The target, a DUF3426 domain-containing protein from Gammaproteobacteria: LSCTEIEKLKVRKIDANHTQFSGILLNQNDKSIELPNLKLIFATEPDKTEEIILTPQQYLVENLRDIQRIPSNTPFRFQFELNKSKKRLVNYRLEIVHP

The starting binder, a nanobody: EVQLVESGGGLVQAGGSLRLSCAASGFTFSSAYMTWYRQAPGKEREWVAAISTRGSTDYADSVKGRFTISRDNSKNTVYLQMNSLKPEDTAVYYCNVIIPDPSLDNYGYWGQGTQVTVSS

Here is the predicted structure of the unmutated complex.
């Protein structure tokens, strides 16, 4: 079973409507794995949770475009912006979507 | 500085074989995870095969059992032996490496590609 982890998650409010998420995907297996979707679960109010799905095309940084798999033991930086946030995030969690 | 140069492509009949080579320079080859991709006309580039520093191999389902990736660290070269070729294997084949960067903005490098054409 593949062991791929999200590390060093950082969250930064860019402006009133944009919040940037960044961090590291680390493939700890001996073999490459397919780049996964990511799921962001977040809330702007304590009792209201929302989810969005990020594809590799949406979260890969510029110099990794066209890469389809994460090599073994290689950290891959991701970055994406949440453009639905009109208020401060109350909480958030980022998960790897397994096929 | 980083260079990947593919060779060995050509025209071959279905059922035939070809061996591709990718000569690498500008980085520590023995410590690199090397990958072959291919791109058929009108399609997106797709992953084909990879080989780790320890020789562990992995293959796309469409080529498993027919293609073999190998490496020769003394020649800084990775190979793709392609047997039982089919017309659907027709594509430009690319060698790829990802170079780690301490800032975690890893860099992906691609060769120029070598054309493989499989006639029926």

The site combined the target's strand residues Ile24 and Thr74 to Arg77 with loops bearing Lys8, Asp30 to Ser32 and much of the stretch from Val61 to Ser72. At the outset, the nanobody's CDR1 and CDR2 lay around target Lys31 and Ser32, its framework met Asp66 to Arg69, and its CDR3 reached from Asn63 to Arg77. Numbering is sequential along each chain and follows no antibody scheme. All structures and effects on binding were computed, and none was measured.

In the first round, Gly108→Lys in CDR3 gave a poorer predicted binder. Glycine had only grazed the target's Asn63 and Leu64. Lysine hydrogen-bonded to the Asn63 backbone, lay against Ile67 and formed a salt bridge with Asp66. These added contacts do not explain the decline, and the change was dropped.

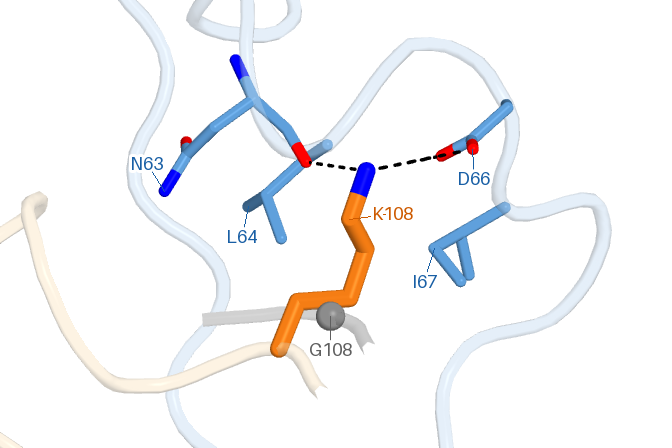
Gly108→Lys beside target Asn63, Leu64, Asp66 and Ile67, with the old side chain gray, the new one orange and target residues blue. Here and below, any dashes link polar atoms that lie close in one sampled model; the text counts only contacts that most of the models share.

Tyr33→Arg in CDR1, made with Thr57→Ser in CDR2, was predicted to bind far worse. The tyrosine had hydrogen-bonded to the target's Ser32 backbone and rested on Pro71 and Ser72, while the threonine's backbone bonded to Lys31. The variant could not be placed reliably on the target, and neither change can be blamed alone.

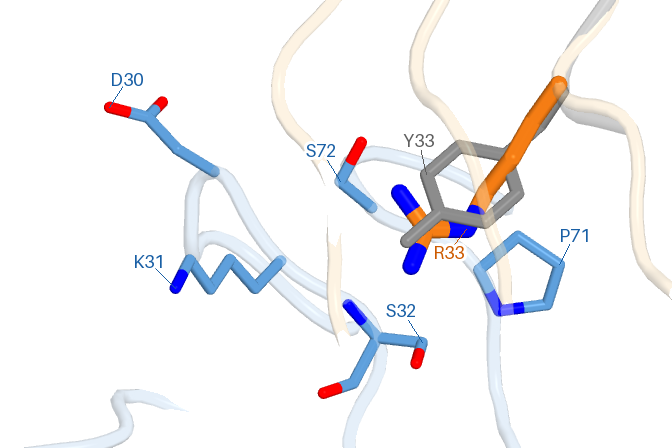
Tyr33→Arg, laid onto the earlier design's pose, near target Lys31, Ser32, Pro71 and Ser72.

Gly108→Trp was predicted to diminish binding sharply, and no trustworthy complex emerged. The rigid indole probably needed more room than was available beside the target's Asn63 and Leu64.

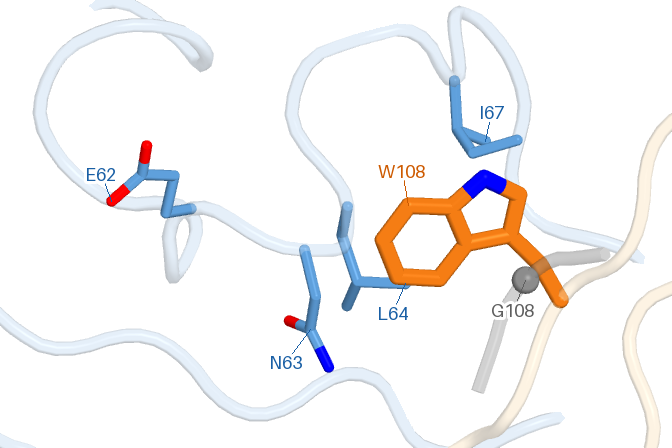
Gly108→Trp near target Glu62, Asn63, Leu64 and Ile67.

With Pro100→Thr and Leu104→Asn, both in CDR3, predicted binding was improved. Proline had made no lasting contact, whereas threonine brushed the target's Thr74 and Pro75. Leucine had only skimmed Arg77, whereas asparagine settled against Ile24 and Pro75. The binder's Asn106 also gained a hydrogen bond to the Arg77 backbone. The pair may have let the loop sit closer to the target strand, and both changes were carried forward.

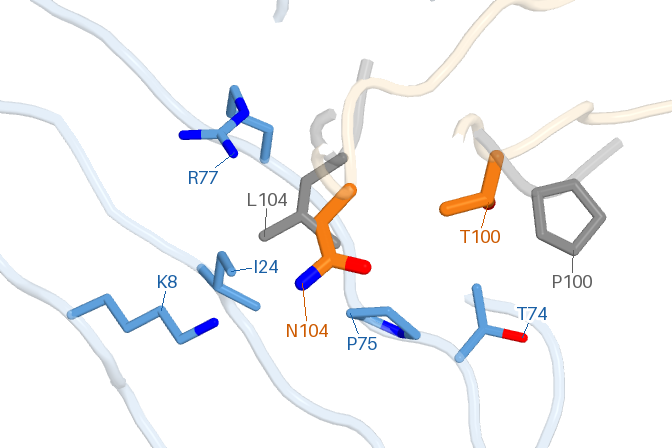
Pro100→Thr and Leu104→Asn with target Lys8, Ile24, Thr74, Pro75 and Arg77.

Asn96→Ile and Gly108→Leu, also in CDR3, left predicted binding about the same. Either residue at 96 made only slight contact with the target's Ile67. Gly108, whose backbone by now hydrogen-bonded to target Asn63, gave way to a leucine lying against Leu64 and Ile67, and the binder's Trp110 lost its hold on Asp66 and Ile67. Gains and losses may have cancelled, and the pair was not kept.

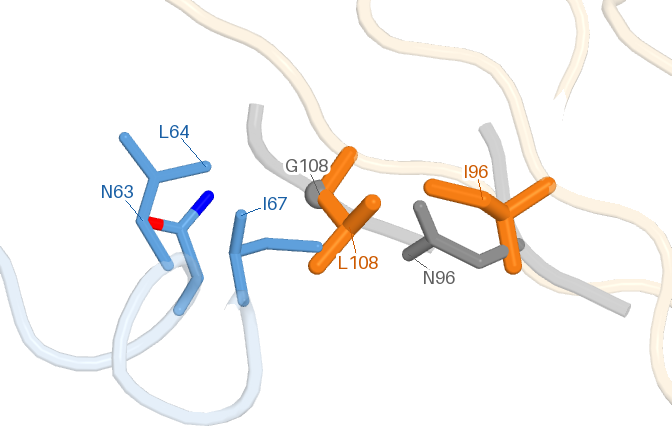
Asn96→Ile and Gly108→Leu near target Asn63, Leu64 and Ile67.

After Tyr107→Lys in CDR3, predicted binding was essentially unchanged. Both side chains merely grazed the target's Asn63 and Leu64, which suggests that the aromatic ring contributed little. Tyrosine was retained.

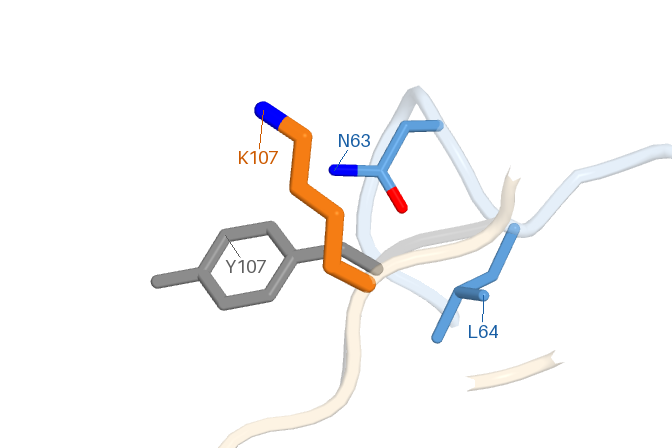
Tyr107→Lys beside target Asn63 and Leu64.

The CDR3 pair Ser103→Leu and Tyr107→Phe made no real difference to predicted binding and was set aside. Residue 103 bonded to the target's Arg77 through its backbone, which leucine could do as well as serine. Phenylalanine stayed as peripheral to Asn63 and Leu64 as tyrosine had been.

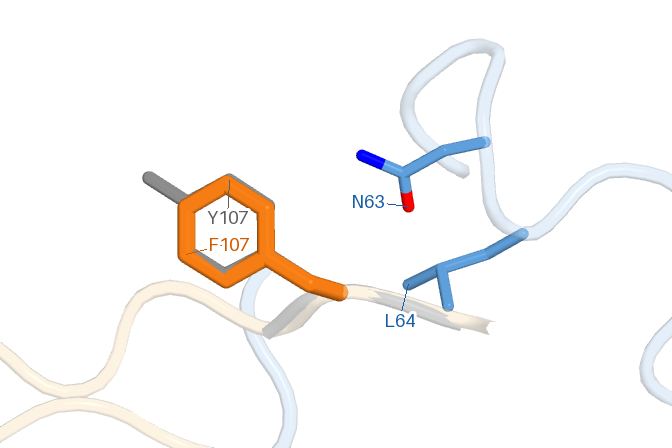
Tyr107→Phe beside target Asn63 and Leu64.

Asn106→Leu in CDR3 was computed to be unfavorable. Asparagine had lain against the target's Leu64 and Phe76 while hydrogen-bonding to the backbone of Pro75 and Arg77. Leucine touched Thr74 and Phe76 but made neither bond, and the binder's contacts with target Lys31 and Ile24 slipped too. A purely hydrocarbon side chain probably left the strand's exposed backbone without a partner.

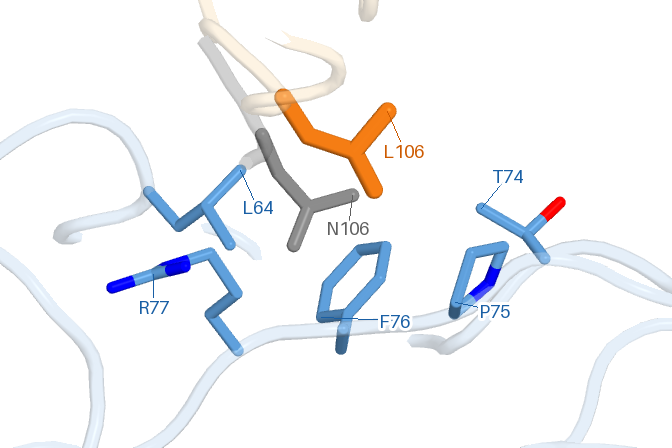
Asn106→Leu with target Leu64 and Thr74 to Arg77.

Asp105→Tyr in CDR3 was predicted to bind about as well as the best design so far, and was not adopted. Tyrosine kept contact with the target's Arg77 but gave up the salt bridge. Either the ion pair was worth little, or a ring against the arginine made up for it.

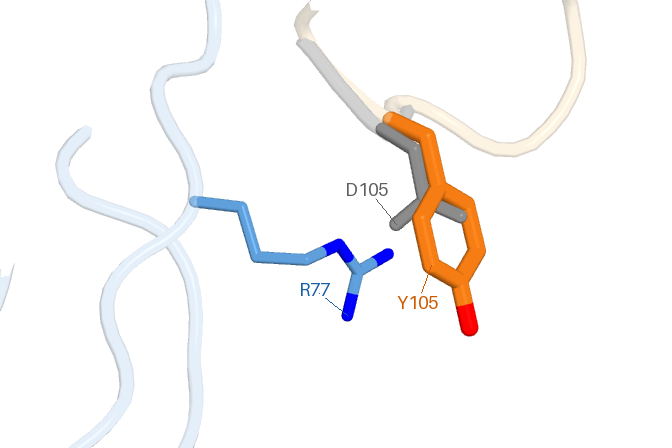
Asp105→Tyr beside target Arg77.

Combining Tyr33→Phe with Ile98→Arg in CDR3 produced a much poorer predicted binder, whose position on the target was uncertain. Phenylalanine lacked the hydroxyl that had bonded to target Ser32. Arginine put a charge where isoleucine had nestled among the target's Ile67, Pro71 and Phe76. Burying a charge in that nonpolar patch seems the likelier problem, though the changes were not tested separately.

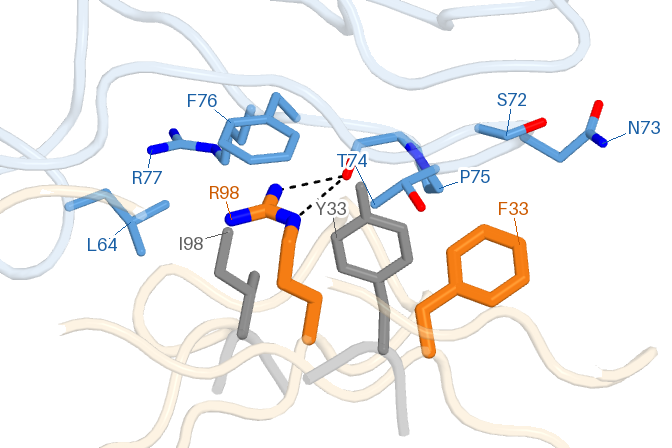
Tyr33→Phe and Ile98→Arg with target Leu64 and Ser72 to Arg77.

Predicted binding was reduced by Ile98→Val together with Asp105→Leu. Valine, one carbon shorter, still reached the target's Ile67 and Phe76 but no longer Pro71. Leucine lay along Arg77 without a salt bridge. Since tyrosine had lost that bridge at no apparent cost, poorer filling of the patch by valine is a plausible but unproven cause.

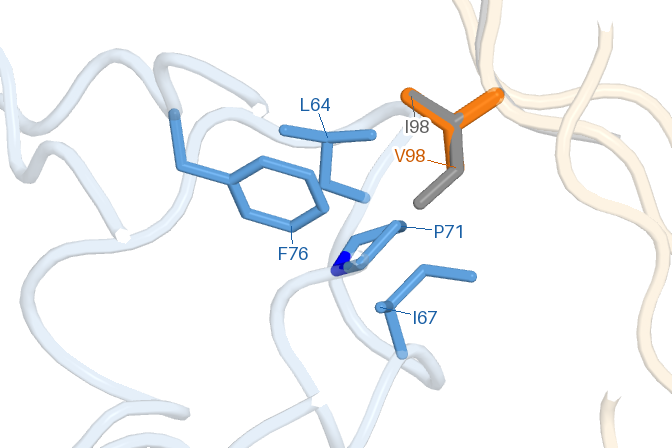
Ile98→Val among target Leu64, Ile67, Pro71 and Phe76.

Asn104→Pro with Gly108→Asp was computed to be strongly unfavorable and yielded no dependable complex. Asparagine had rested on the target's Ile24 and Pro75, and glycine had bonded to Asn63. Proline may have distorted the loop, or aspartate may have been repelled by the target's nearby Asp66.

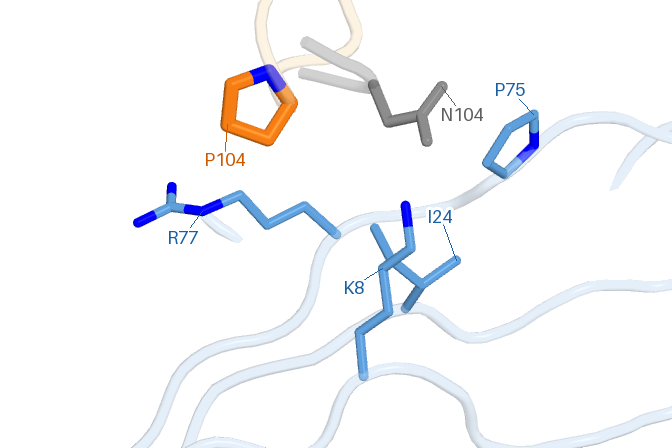
Asn104→Pro near target Lys8, Ile24, Pro75 and Arg77.

Gly108→Phe was predicted to bind far worse, again with no clear placement on the target. As with tryptophan, a rigid ring probably could not fit where glycine's backbone had met target Asn63, although the more flexible leucine had been accommodated alongside Ile96.

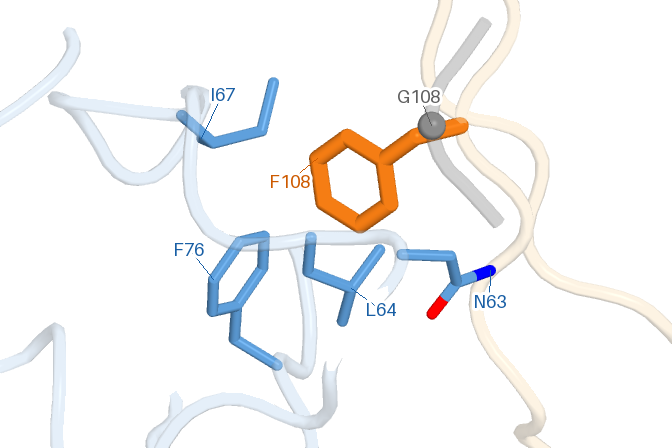
Gly108→Phe near target Asn63, Leu64, Ile67 and Phe76.

Thr100→Ala had little effect on predicted binding, so threonine stayed. Alanine sat against the target's Pro75, which threonine had only brushed, but the binder's Asn104 drew away from Ile24 and Pro75. The threonine hydroxyl appeared dispensable in this design.

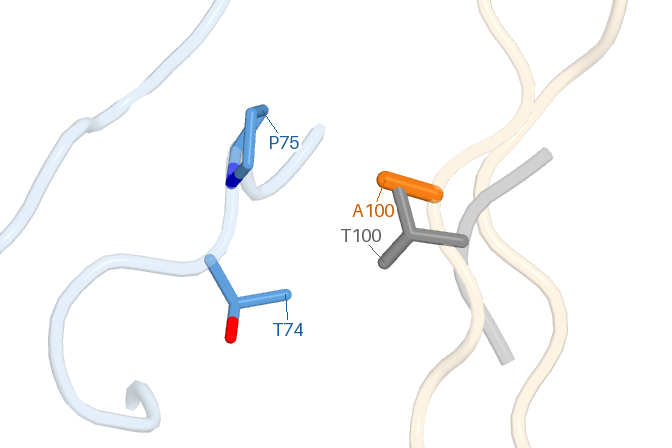
Thr100→Ala beside target Thr74 and Pro75.

Asn106→Thr gave a better predicted binder and was carried forward. Threonine kept the contacts with the target's Leu64 and Phe76 and the hydrogen bond to the Pro75 backbone. It lost the bond to Arg77 but added contact with Thr74, and the binder's Thr100 closed onto Pro75. Unlike leucine, threonine offers both a hydroxyl and a methyl group, which may suit a spot where exposed backbone adjoins nonpolar side chains. Contacts with target Lys31 and Ile24 slipped just as they had with leucine, so those losses do not distinguish the outcomes.

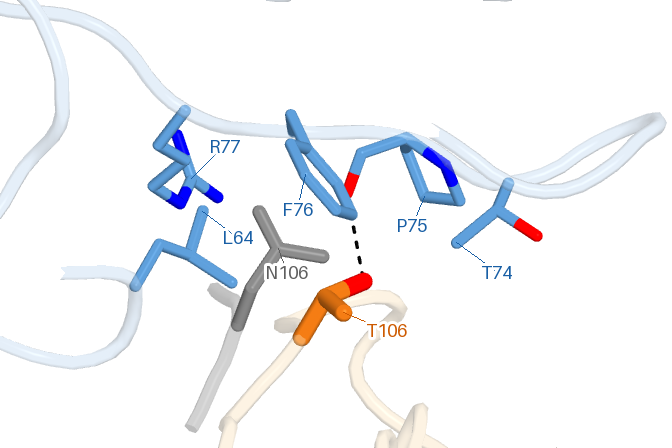
Asn106→Thr with target Leu64 and Thr74 to Arg77.

Tyr33→Ala was predicted to boost binding and joined the best design so far. Alanine gave up the hydrogen bond to the target's Ser32 but still touched Pro71. The binder's Ser56 and Thr57 now bonded to target Asp30 and Lys31, and its Trp47 leaned on Gln68. Meanwhile, binder Asp58 lost its salt bridge with Arg69, and binder Thr106 let go of Thr74 and Pro75. Removing the ring may have allowed CDR2 to settle closer to the target.

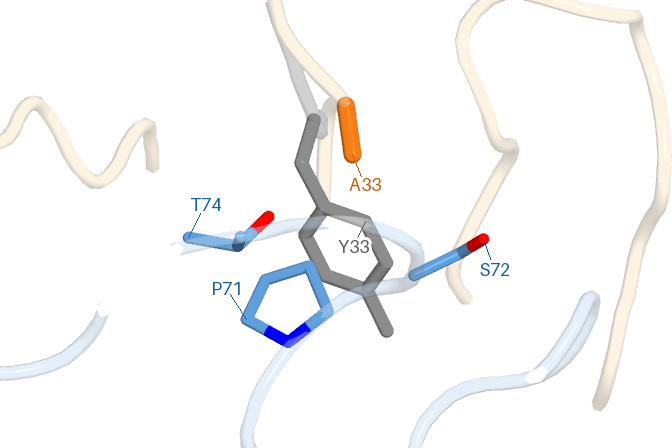
Tyr33→Ala, with the old binder laid onto the new pose, near target Pro71, Ser72 and Thr74.

With Asp58→Ser in CDR2, predicted binding was greatly reduced. Aspartate had lain against the target's Lys31 and hydrogen-bonded to both the backbone and side chain of Ser32. The shorter, neutral serine hardly reached either residue, and CDR3 also lost contacts with target Ile24, Phe76 and Arg77. The carboxylate seems to have anchored the whole arrangement.

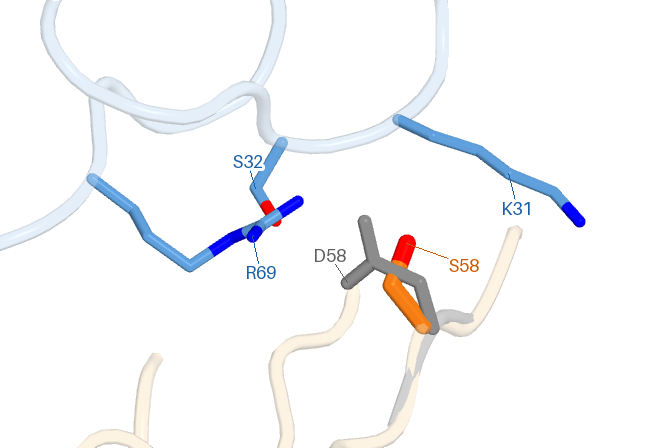
Asp58→Ser near target Lys31, Ser32 and Arg69.

Thr100→Ser with Thr106→Leu was predicted to diminish binding severely. Thr100 had by then gained a hydrogen bond to the target's Pro75 backbone, but serine made no persistent contact. Thr106 had bonded to Asn63 and Arg77 and rested on Leu64 and Phe76, whereas leucine only grazed Asn63. The binder's Asn104 lost its contacts with target Lys8, Ile24 and Arg77 as well. This fits leucine's earlier showing at 106, though serine may have contributed.

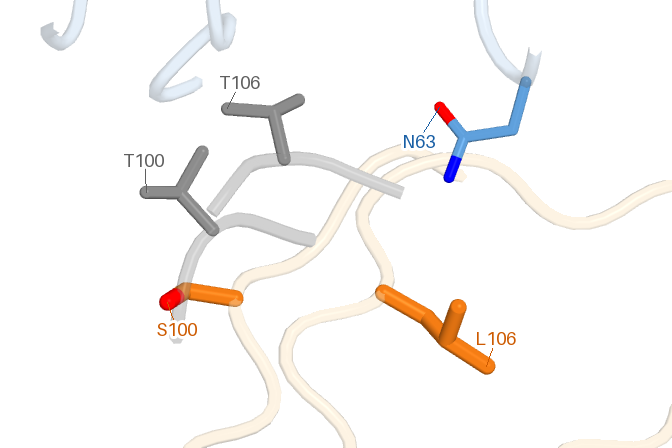
Thr100→Ser and Thr106→Leu, with the old binder laid onto the new pose, near target Asn63.

The best design overall carried Tyr33→Ala, Pro100→Thr, Leu104→Asn and Asn106→Thr. It was predicted to bind far better than the starting nanobody, with a confidently modelled interface.

Its sequence: EVQLVESGGGLVQAGGSLRLSCAASGFTFSSAAMTWYRQAPGKEREWVAAISTRGSTDYADSVKGRFTISRDNSKNTVYLQMNSLKPEDTAVYYCNVIITDPSNDTYGYWGQGTQVTVSS

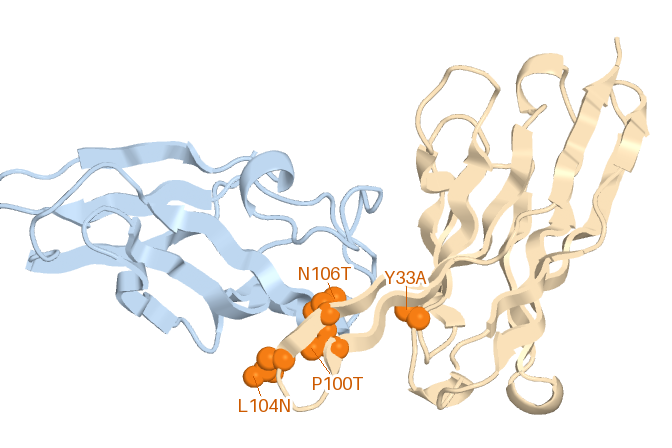
The whole final complex, with the target pale blue, the binder pale orange and side chains that differ from the start as orange spheres.

The predictions favor a binder that pairs a nonpolar core with compact polar side chains able to bond to the target's backbone. Ile98 filled the patch formed by target Ile67, Pro71 and Phe76. Along the target strand, threonine was the preferred residue at binder position 106, supported by Thr100 at Pro75 and Asn104 near Lys8, Ile24 and Arg77. In CDR2, the predictions favor Asp58 against target Lys31 and Ser32, with a small residue at 33 in CDR1. The framework's Tyr37, Arg45 and Trp47 held target Gln68 and its Trp110 covered Asp66 and Ile67, although none of these was varied.

Binder positions 103, 105 and 107 tolerated the changes tried in at least one design each, and nothing bettered glycine at 108. The predictions argue against aromatic rings or lysine at 108, leucine at 106 and serine at 58. Less certainly, because these came only in pairs, they also disfavor arginine at 33 or 98, valine at 98, proline at 104 and aspartate at 108.